# Mutating a minibinder against an Idiomarina DUF3108 protein

The target was a DUF3108 domain-containing protein from Idiomarina.

Target sequence: MAKKLVTAMVLATASCASMAVWAEPVELAPYKAEYSITRGGSDYGDGQRYLSQTNAGEWQLYGHTDISWFILSDERTTESVFRVNDEQGFIPVDFQYKREGTGSDRSFHASFDAETHQAVNVESGKPIDINWQGALYDEGSVAEKLRLDVAAEREPLSYAVIDEEGHSKTYRFQRIGEETISTPYGQLDTIKVERVRDNKKRETYYWFAPEMNYLLVQLQQFKEGDEQATMALTGVTYPKLSED

Starting minibinder: SEEEKEEYHRLLKEKLPEFKALLVKEFGAGSFDPEVWKEVEEEFKDLFYFVTLFWDEDFDDDV

Predicted complex (target, then binder):
């Protein structure tokens, strides 16, 4: 009796140790993710998220969406440049936003000085009023940091953000469960995360896939309980650094 | 902002007639009774919001 119980406990311990080897930290690495954008199952556009690293070690995150329907269109780009500290916090260098389509075109361009914790609107030359105390994110980069923190099981999921109009915001999120989803890329096991707002007029959900290094594989937004859009992964490639 | 809300509504007033004119050209004016036109207008307003404001964090949702 006792020898069989000890043997079973040893085997169970070895199995637990084997499962512990699967808990890998997530590091930033280049990727090119492609998405479809749908509403009610109908195709309305596409999107991209490209992460790359410069020779100087700065990270560049490009975001793009292109939505059209009959006479309506909306195309947006973001470009975030940042360094990463030892706690995986982002230290911003540059942020660019551009919107074109139905209605007014818009743009915003910020340059950041990490030594002084000051930011400048490059288009106007004037300082941006921000409360920058350490890591600072932008509208493009916050989801990438969220990805890293979800993978590392960090809390709270709360971020100081400068938005595409140059306003300081605090974005908050919470992990709400695990879910297997179907995307055009395939069936994926995911961790589902919710944007936390003061009201429920707008709801935003993010799905990160652990098997894909916690890549953002789906984003969905609702307005007053009705689906507005779903952005879902169609493909991904992992560029290698130059071999020079 | 109140300026952004005014521009949104101004643009909607411009685009809705254009959309309806395209439907009349494609399907003929007699294809839609008044109740159908109301439903078409409501669906267009939802799609107009979706295409133009989906990503705008600061825009007031009560337009």
């Amino acid at each position: 009796m006792a020898k069989k119980l000890v043997t079973a406990m040893v085997l169970a311990t070895a199995s637990c140790a084997s499962m512990a080897v699967w808990a890998e930290p997530v590091e930033l690495a280049p990727y090119k993710a492609e998405y479809s954008i749908t509403r009610g199952g109908s195709d309305y556009g596409d999107g991209q998220r490209y992460l790359s690293q410069t020779n100087a070690g700065e990270w560049q995150l490009y975001g793009h969406t292109d939505i059209s329907w009959f006479i309506l269109s909306d195309e947006r780009t973001t470009e975030s440049v940042f360094r990463v500290n030892d706690e995986q916090g982002f230290i911003p260098v540059d942020f660019q936003y551009k919107r074109e389509g139905t209605g007014s075109d818009r743009s915003f361009h910020a340059s950041f000085d990490a030594e002084t914790h000051q930011a400048v609107n490059v288009e106007s030359g004037k300082p941006i009023d921000i409360n920058w105390q350490g890591a600072l994110y932008d509208e493009g980069s916050v989801a990438e940091k969220l990805r890293l923190d979800v993978a590392a099981e960090r809390e709270p999921l709360s971020y100081a953000v400068i938005d595409e109009e140059g306003h300081s915001k605090t974005y908050r999120f919470q992990r709400i469960g695990e879910e297997t989803i179907s995307t055009p890329y395939g069936q994926l096991d995911t961790i589902k995360v919710e944007r936390v707002r003061d009201n429920k007029k707008r709801e935003t959900y993010y799905w990160f896939a652990p098997e894909m290094n916690y890549l953002l594989v789906q984003l969905q937004q609702f307005k007053e309980g009705d689906e507005q859009a779903t952005m879902a992964l169609t493909g991904v490639t992992y560029p290698k650094l130059s071999e020079d | 902002s109140e300026e952004e809300k005014e521009e949104y509504h101004r643009l909607l007033k411009e685009k809705l007639p254009e959309f309806k004119a395209l439907l009349v050209k494609e399907f003929g004016a007699g294809s839609f009774d008044p109740e159908v036109w109301k439903e078409v207008e409501e669906e267009f307003k939802d799609l107009f919001y979706f295409v133009t404001l989906f990503w705008d964090e600061d825009f007031d949702d009560d337009v």

All structures, and all judgments of how a mutation affected binding, were computed rather than measured.

## Val63Leu

The binder's C-terminal Val63 had no persistent contact with the target. Changing it to leucine was predicted to be strongly beneficial, and this mutant became the baseline. Leu63 made no lasting contact either, so local chemistry did not explain the gain. Elsewhere, the binder's Leu53 acquired a backbone hydrogen bond to target Arg202, and its Phe54 reached target Leu219.

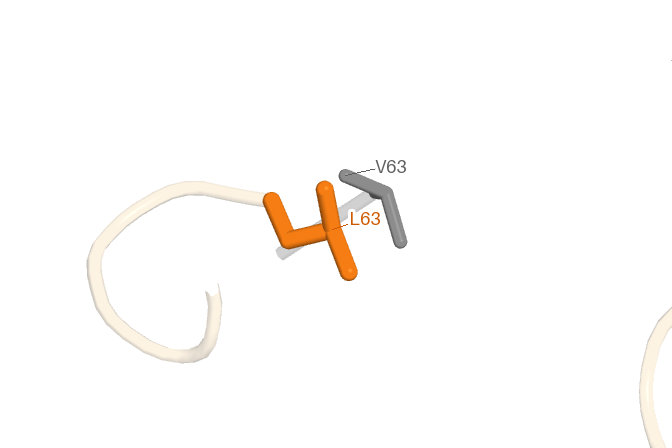
Val63Leu, with the old side chain gray and the new one orange; target residues, blue in these close-ups, are too distant to appear here. In every panel, a dashed line is a polar contact in that particular model; only those that persist from model to model count as bonds in the text.

## Glu43Ile/Leu47Glu/Leu53Gly

In the binder's second helix, Glu43 had no stable partner, Leu47 lay against target Arg39, Tyr44 and Trp69, and Leu53 bonded to Arg202. The predicted effect was negative. Ile43 packed on Trp69, while Glu47 formed a salt bridge with Arg39 and a hydrogen bond to Tyr44, keeping both aromatic contacts. Gly53, however, only grazed Arg202, and binder Phe54 left Leu219. These losses may have outweighed the new contacts.

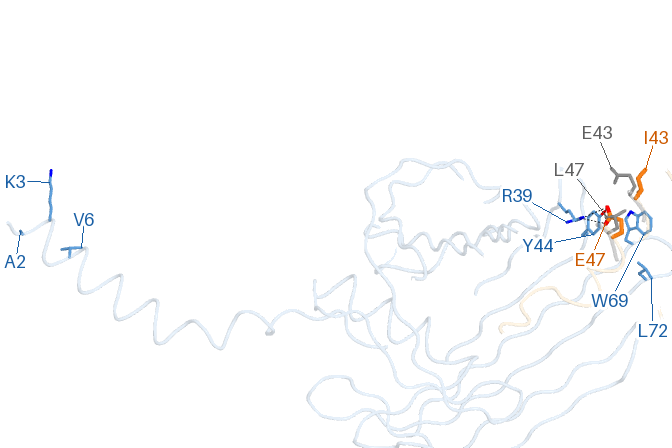
Leu47Glu and Glu43Ile, with target Arg39, Tyr44, Trp69 and Leu72.

## Leu53Gly

This mutant changed only Leu53, whose backbone bonded to target Arg202. Predicted binding was sharply reduced, and the binder could not be placed reliably. Glycine can make the same backbone bond, but its flexibility probably loosened the end of the helix that presented it.

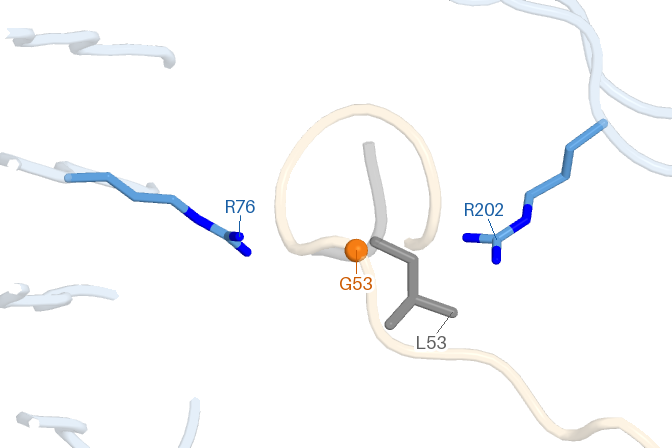
Leu53Gly, with target Arg76 and Arg202.

## Leu47Glu

Here glutamate alone replaced the leucine that rested on target Arg39, Tyr44 and Trp69. The mutation was predicted to be highly deleterious, leaving the binding mode uncertain. Putting a charge against aromatic rings can be costly, but Glu47 had been accommodated in the earlier triple mutant, so its effect seemed to depend on the surrounding sequence.

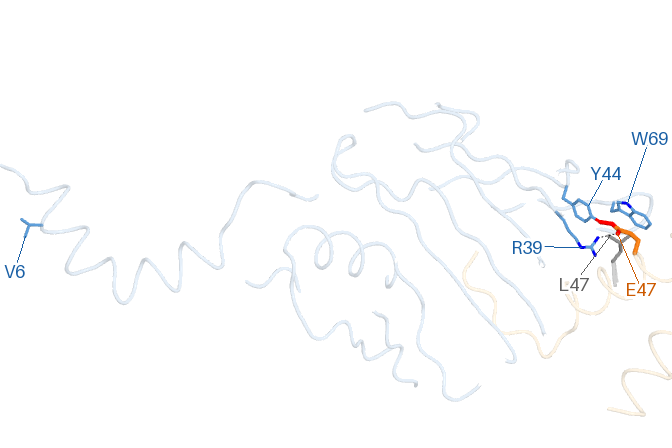
Leu47Glu, with target Arg39, Tyr44 and Trp69.

## Leu11Lys/Val40Ile/Phe54Lys

Binder Leu11, in the first helix, touched target Gly103, and Val40 had no regular partner. Phe54, in the loop after the second helix, packed against target Ile67, Leu219, Gln221, Gln228 and Ala229, with backbone bonds to Arg202 and Gln221. The predicted effect was strongly negative.

The binder shifted, and Lys54 paired with target Asp163 and Glu165, close to the like-charged Lys169. Lys11 bonded to the backbone of Thr102 and Gly103, while Ile40 stayed out of contact. Binder Phe50 lost Arg39 and Tyr44, and Val51 lost Ile67. Removing the aromatic anchor was a plausible cause, though it was not tested alone.

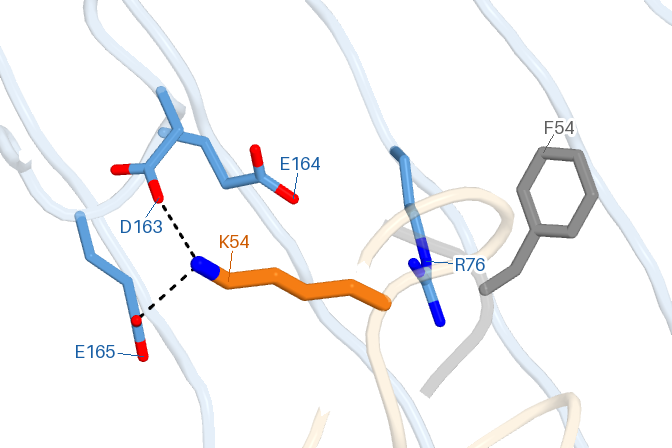
Phe54Lys, with the old binder laid onto the new pose, and target Arg76, Asp163, Glu164 and Glu165.

## Leu47Pro/Tyr49Arg/Leu63Ile

Binder Leu47 covered target Arg39, Tyr44 and Trp69, Tyr49 hydrogen-bonded to Arg202 and leaned on Lys223, and Leu63 had no fixed partner. Predicted binding was greatly reduced, with no dependable model of the complex. Proline could have distorted the second helix, and Arg49 would have faced positively charged target residues; their contributions could not be separated.

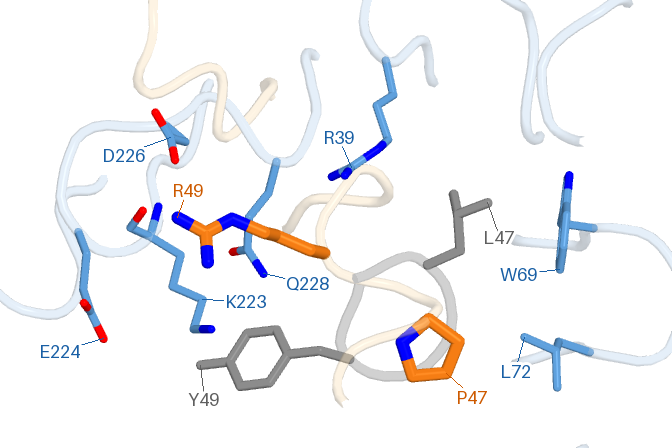
Tyr49Arg and Leu47Pro on the baseline pose, with target Arg39, Trp69 and Lys223.

## Glu18Ser/Phe19Leu/Phe27Met

In the binder's first helix, Glu18 lay against target Ile71 and Phe19 against Trp69 and Phe70, while Phe27 made no sustained contact. The combination was predicted to be severely deleterious, and its placement was unresolved. Smaller side chains at 18 and 19 may have covered this hydrophobic patch poorly, although Met27 could also have disturbed the binder's fold.

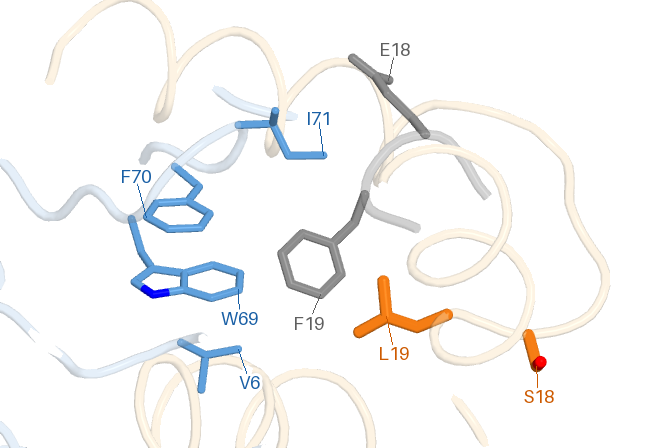
Phe19Leu and Glu18Ser on the baseline pose, with target Trp69, Phe70 and Ile71.

## Trp55Phe/Asp56Tyr/Asp61Asn

Binder Trp55 hydrogen-bonded to target Thr65 and packed on Thr65, Arg76, Leu219 and Met231. Asp56 formed salt bridges with Arg76 and Arg106 and a backbone bond to Arg202, despite lying near Glu164. Asp61 merely brushed Asn199 and Lys201. The predicted effect was markedly negative, and no convincing pose emerged. Phenylalanine lacks the indole's hydrogen-bond donor and tyrosine lacks aspartate's charge, so either might have weakened this loop's hold.

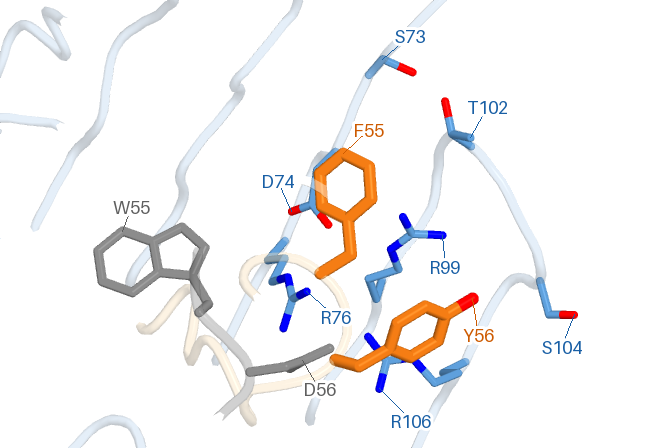
Trp55Phe and Asp56Tyr on the baseline pose, with target Arg76, Arg99 and Arg106.

## Phe44Leu

From the second helix, binder Phe44 packed against target Trp69, Ile71 and Leu72. With leucine there, predicted binding was much reduced and the binder's position became uncertain. Hydrophobicity alone was apparently insufficient; the broad ring probably filled this spot better.

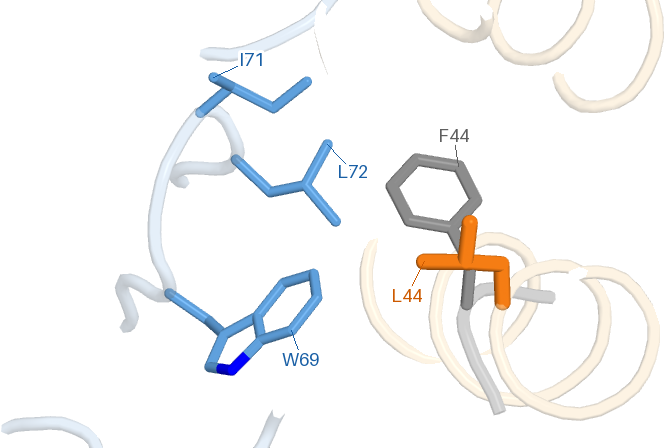
Phe44Leu on the baseline pose, with target Trp69, Ile71 and Leu72.

## Asp56Asn

Binder Asp56, the partner of target Arg76 and Arg106, was exchanged for its amide. This was predicted to be strongly deleterious and yielded no trustworthy complex. Because asparagine is nearly the same shape, the result suggested that the negative charge mattered, even with target Glu164 nearby.

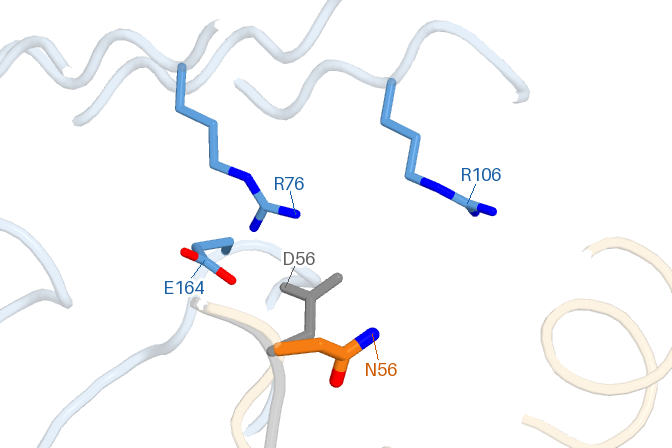
Asp56Asn, with target Arg76, Arg106 and Glu164.

## Leu11Asn/Pro17Ala/Leu47Glu

Binder Leu11 touched target Gly103, Pro17 sat in the first helix without a regular partner, and Leu47 rested on Arg39, Tyr44 and Trp69. Predicted binding was improved, and all three mutations joined Leu63 in the new baseline.

Asn11 hydrogen-bonded to the backbone of target Thr102, and Ala17 remained out of contact. Glu47 again paired with Arg39, bonded to Tyr44 and packed on Tyr44 and Trp69. Binder Glu43 gained contact with Trp69, Phe48 with Thr102, and Asp56 with Arg99 in place of Arg106. Meanwhile, Val51 and Phe54 lost Ile67, and Phe54 lost Leu219.

Since Leu47Glu alone had been strongly unfavorable, one or both companions evidently changed the balance. Alanine may have steadied the helix, or Asn11 may have secured it against the target loop.

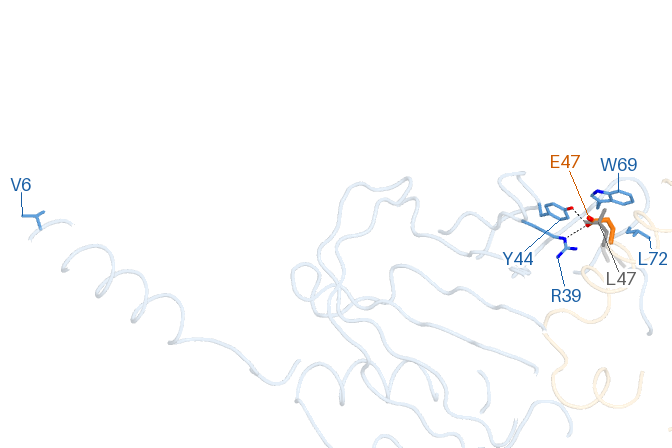
Leu47Glu, with target Arg39, Tyr44, Trp69 and Leu72.

## Asp56Trp

Binder Asp56 now bridged target Arg76 and Arg99 and retained its backbone bond to Arg202. Tryptophan had a large negative predicted effect, with no well-defined pose. Like asparagine and tyrosine, it removed the charge, the likeliest common cause, and its bulk may have added crowding.

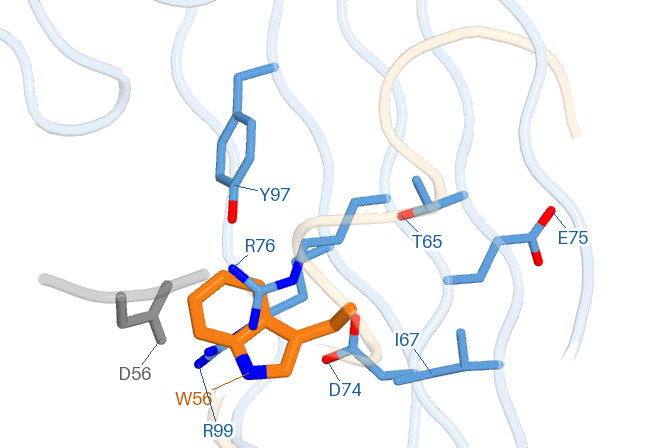
Asp56Trp on the baseline pose, with target Arg76, Tyr97 and Arg99.

## Asp60Asn

Asp60, in the binder's short third helix, had no persistent target contact. Its replacement by asparagine was predicted to be highly deleterious, and the complex could not be modelled with confidence. The contacts offered no explanation, though longer-range attraction to the target's basic residues might have been involved.

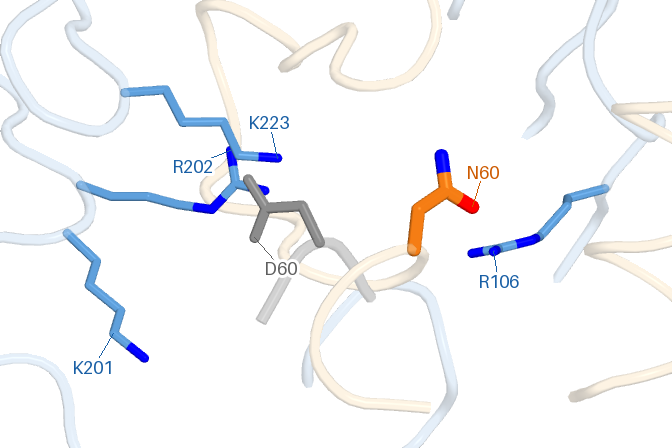
Asp60Asn, with target Arg106, Lys201, Arg202 and Lys223.

## Phe48Leu/Val51Ile/Phe54Leu

Binder Phe48 packed on target Leu72 and Thr102, Val51 on Leu72 and Ser73, and Phe54 on Gln221, Gln228 and Ala229. Predicted binding was drastically reduced, leaving no credible arrangement. All three replacements were hydrophobic, so shape probably mattered: the leucines could have left gaps, or isoleucine could have crowded its neighbors.

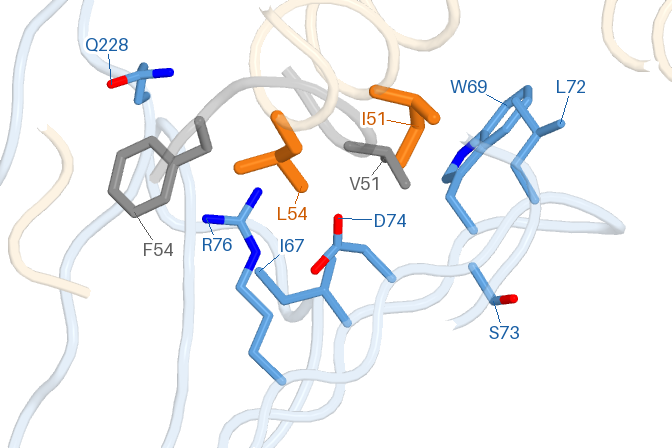
Phe54Leu and Val51Ile, with target Ile67, Leu72, Ser73 and Gln228.

## Phe50Gln/Val51Ala/Asp61Phe

Binder Phe50 spanned target Arg39, Tyr44, Ile67, Gln228 and Ala229, Val51 touched Leu72 and Ser73, and Asp61 skimmed Lys201. The predicted effect was heavily negative, and the binder found no reliable placement. Lost nonpolar surface at 50 and 51 was a reasonable explanation, but the tail also lost a charge.

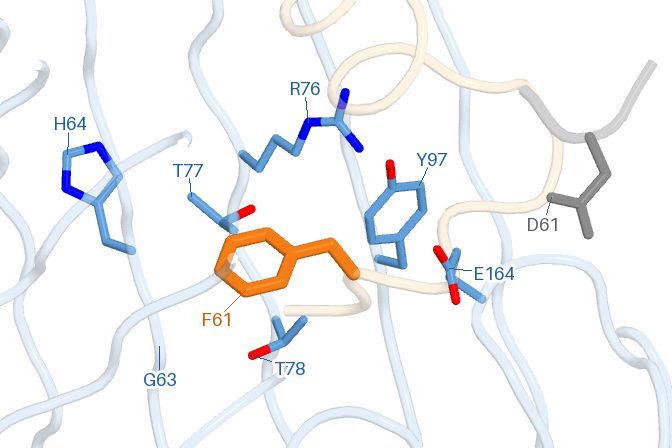
Asp61Phe on the baseline pose, with target Arg76, Tyr97 and Glu164.

## Glu43Arg

Binder Glu43 lay against target Trp69. Reversing its charge was predicted to be essentially neutral, and the baseline was retained. Arg43 packed on the same ring, and binder Asp61 settled against target Lys201. Glutamate, isoleucine and arginine had all made the Trp69 contact, suggesting that it relied on side-chain carbons more than on charge.

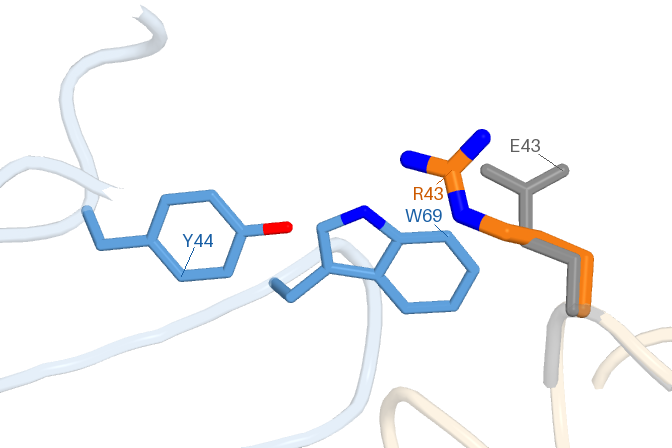
Glu43Arg, with target Tyr44 and Trp69.

## The resulting design and the target's preferences

The best design was Leu11Asn/Pro17Ala/Leu47Glu/Val63Leu, with a confidently modelled interface and predicted binding greatly improved over the start.

Final sequence: SEEEKEEYHRNLKEKLAEFKALLVKEFGAGSFDPEVWKEVEEEFKDEFYFVTLFWDEDFDDDL

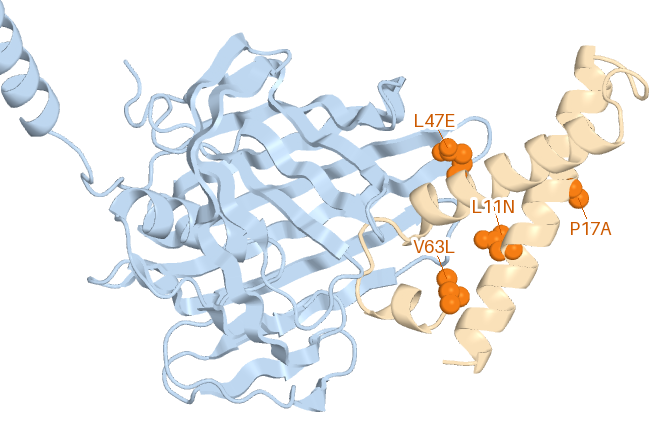
The final complex, with the target pale blue, the binder pale orange and the mutated side chains as orange spheres.

The predictions favored broad aromatic side chains against the target's Trp69–Leu72 patch, supplied by binder Phe19, Phe44 and Phe48, with a compact Val51 alongside. Binder Phe50, Phe54 and Trp55 covered the adjoining strands, including Tyr44, Ile67, Leu219 and Gln221. Every mutant that replaced one of these rings fared much worse, although only Phe44 was tested alone.

They also favored an acidic binder tail. Asp56 needed its carboxylate for target Arg76 and Arg99, and Asp60 was sensitive despite lacking a steady partner. Glu57 paired with target Arg195 and Arg197, and Asp58 with Lys169, but neither was varied. Leucine was preferred to valine at binder position 63 for reasons that remained unclear, while position 43 tolerated either charge.

Glu47 suited target Arg39 and Tyr44, but was predicted to help only as part of the combination with Asn11 and Ala17. The changes the predictions favored avoiding were glycine at 53, where the backbone met target Arg202, neutralization of Asp56 or Asp60, smaller or polar replacements for the aromatic anchors and, less certainly, proline within the second helix.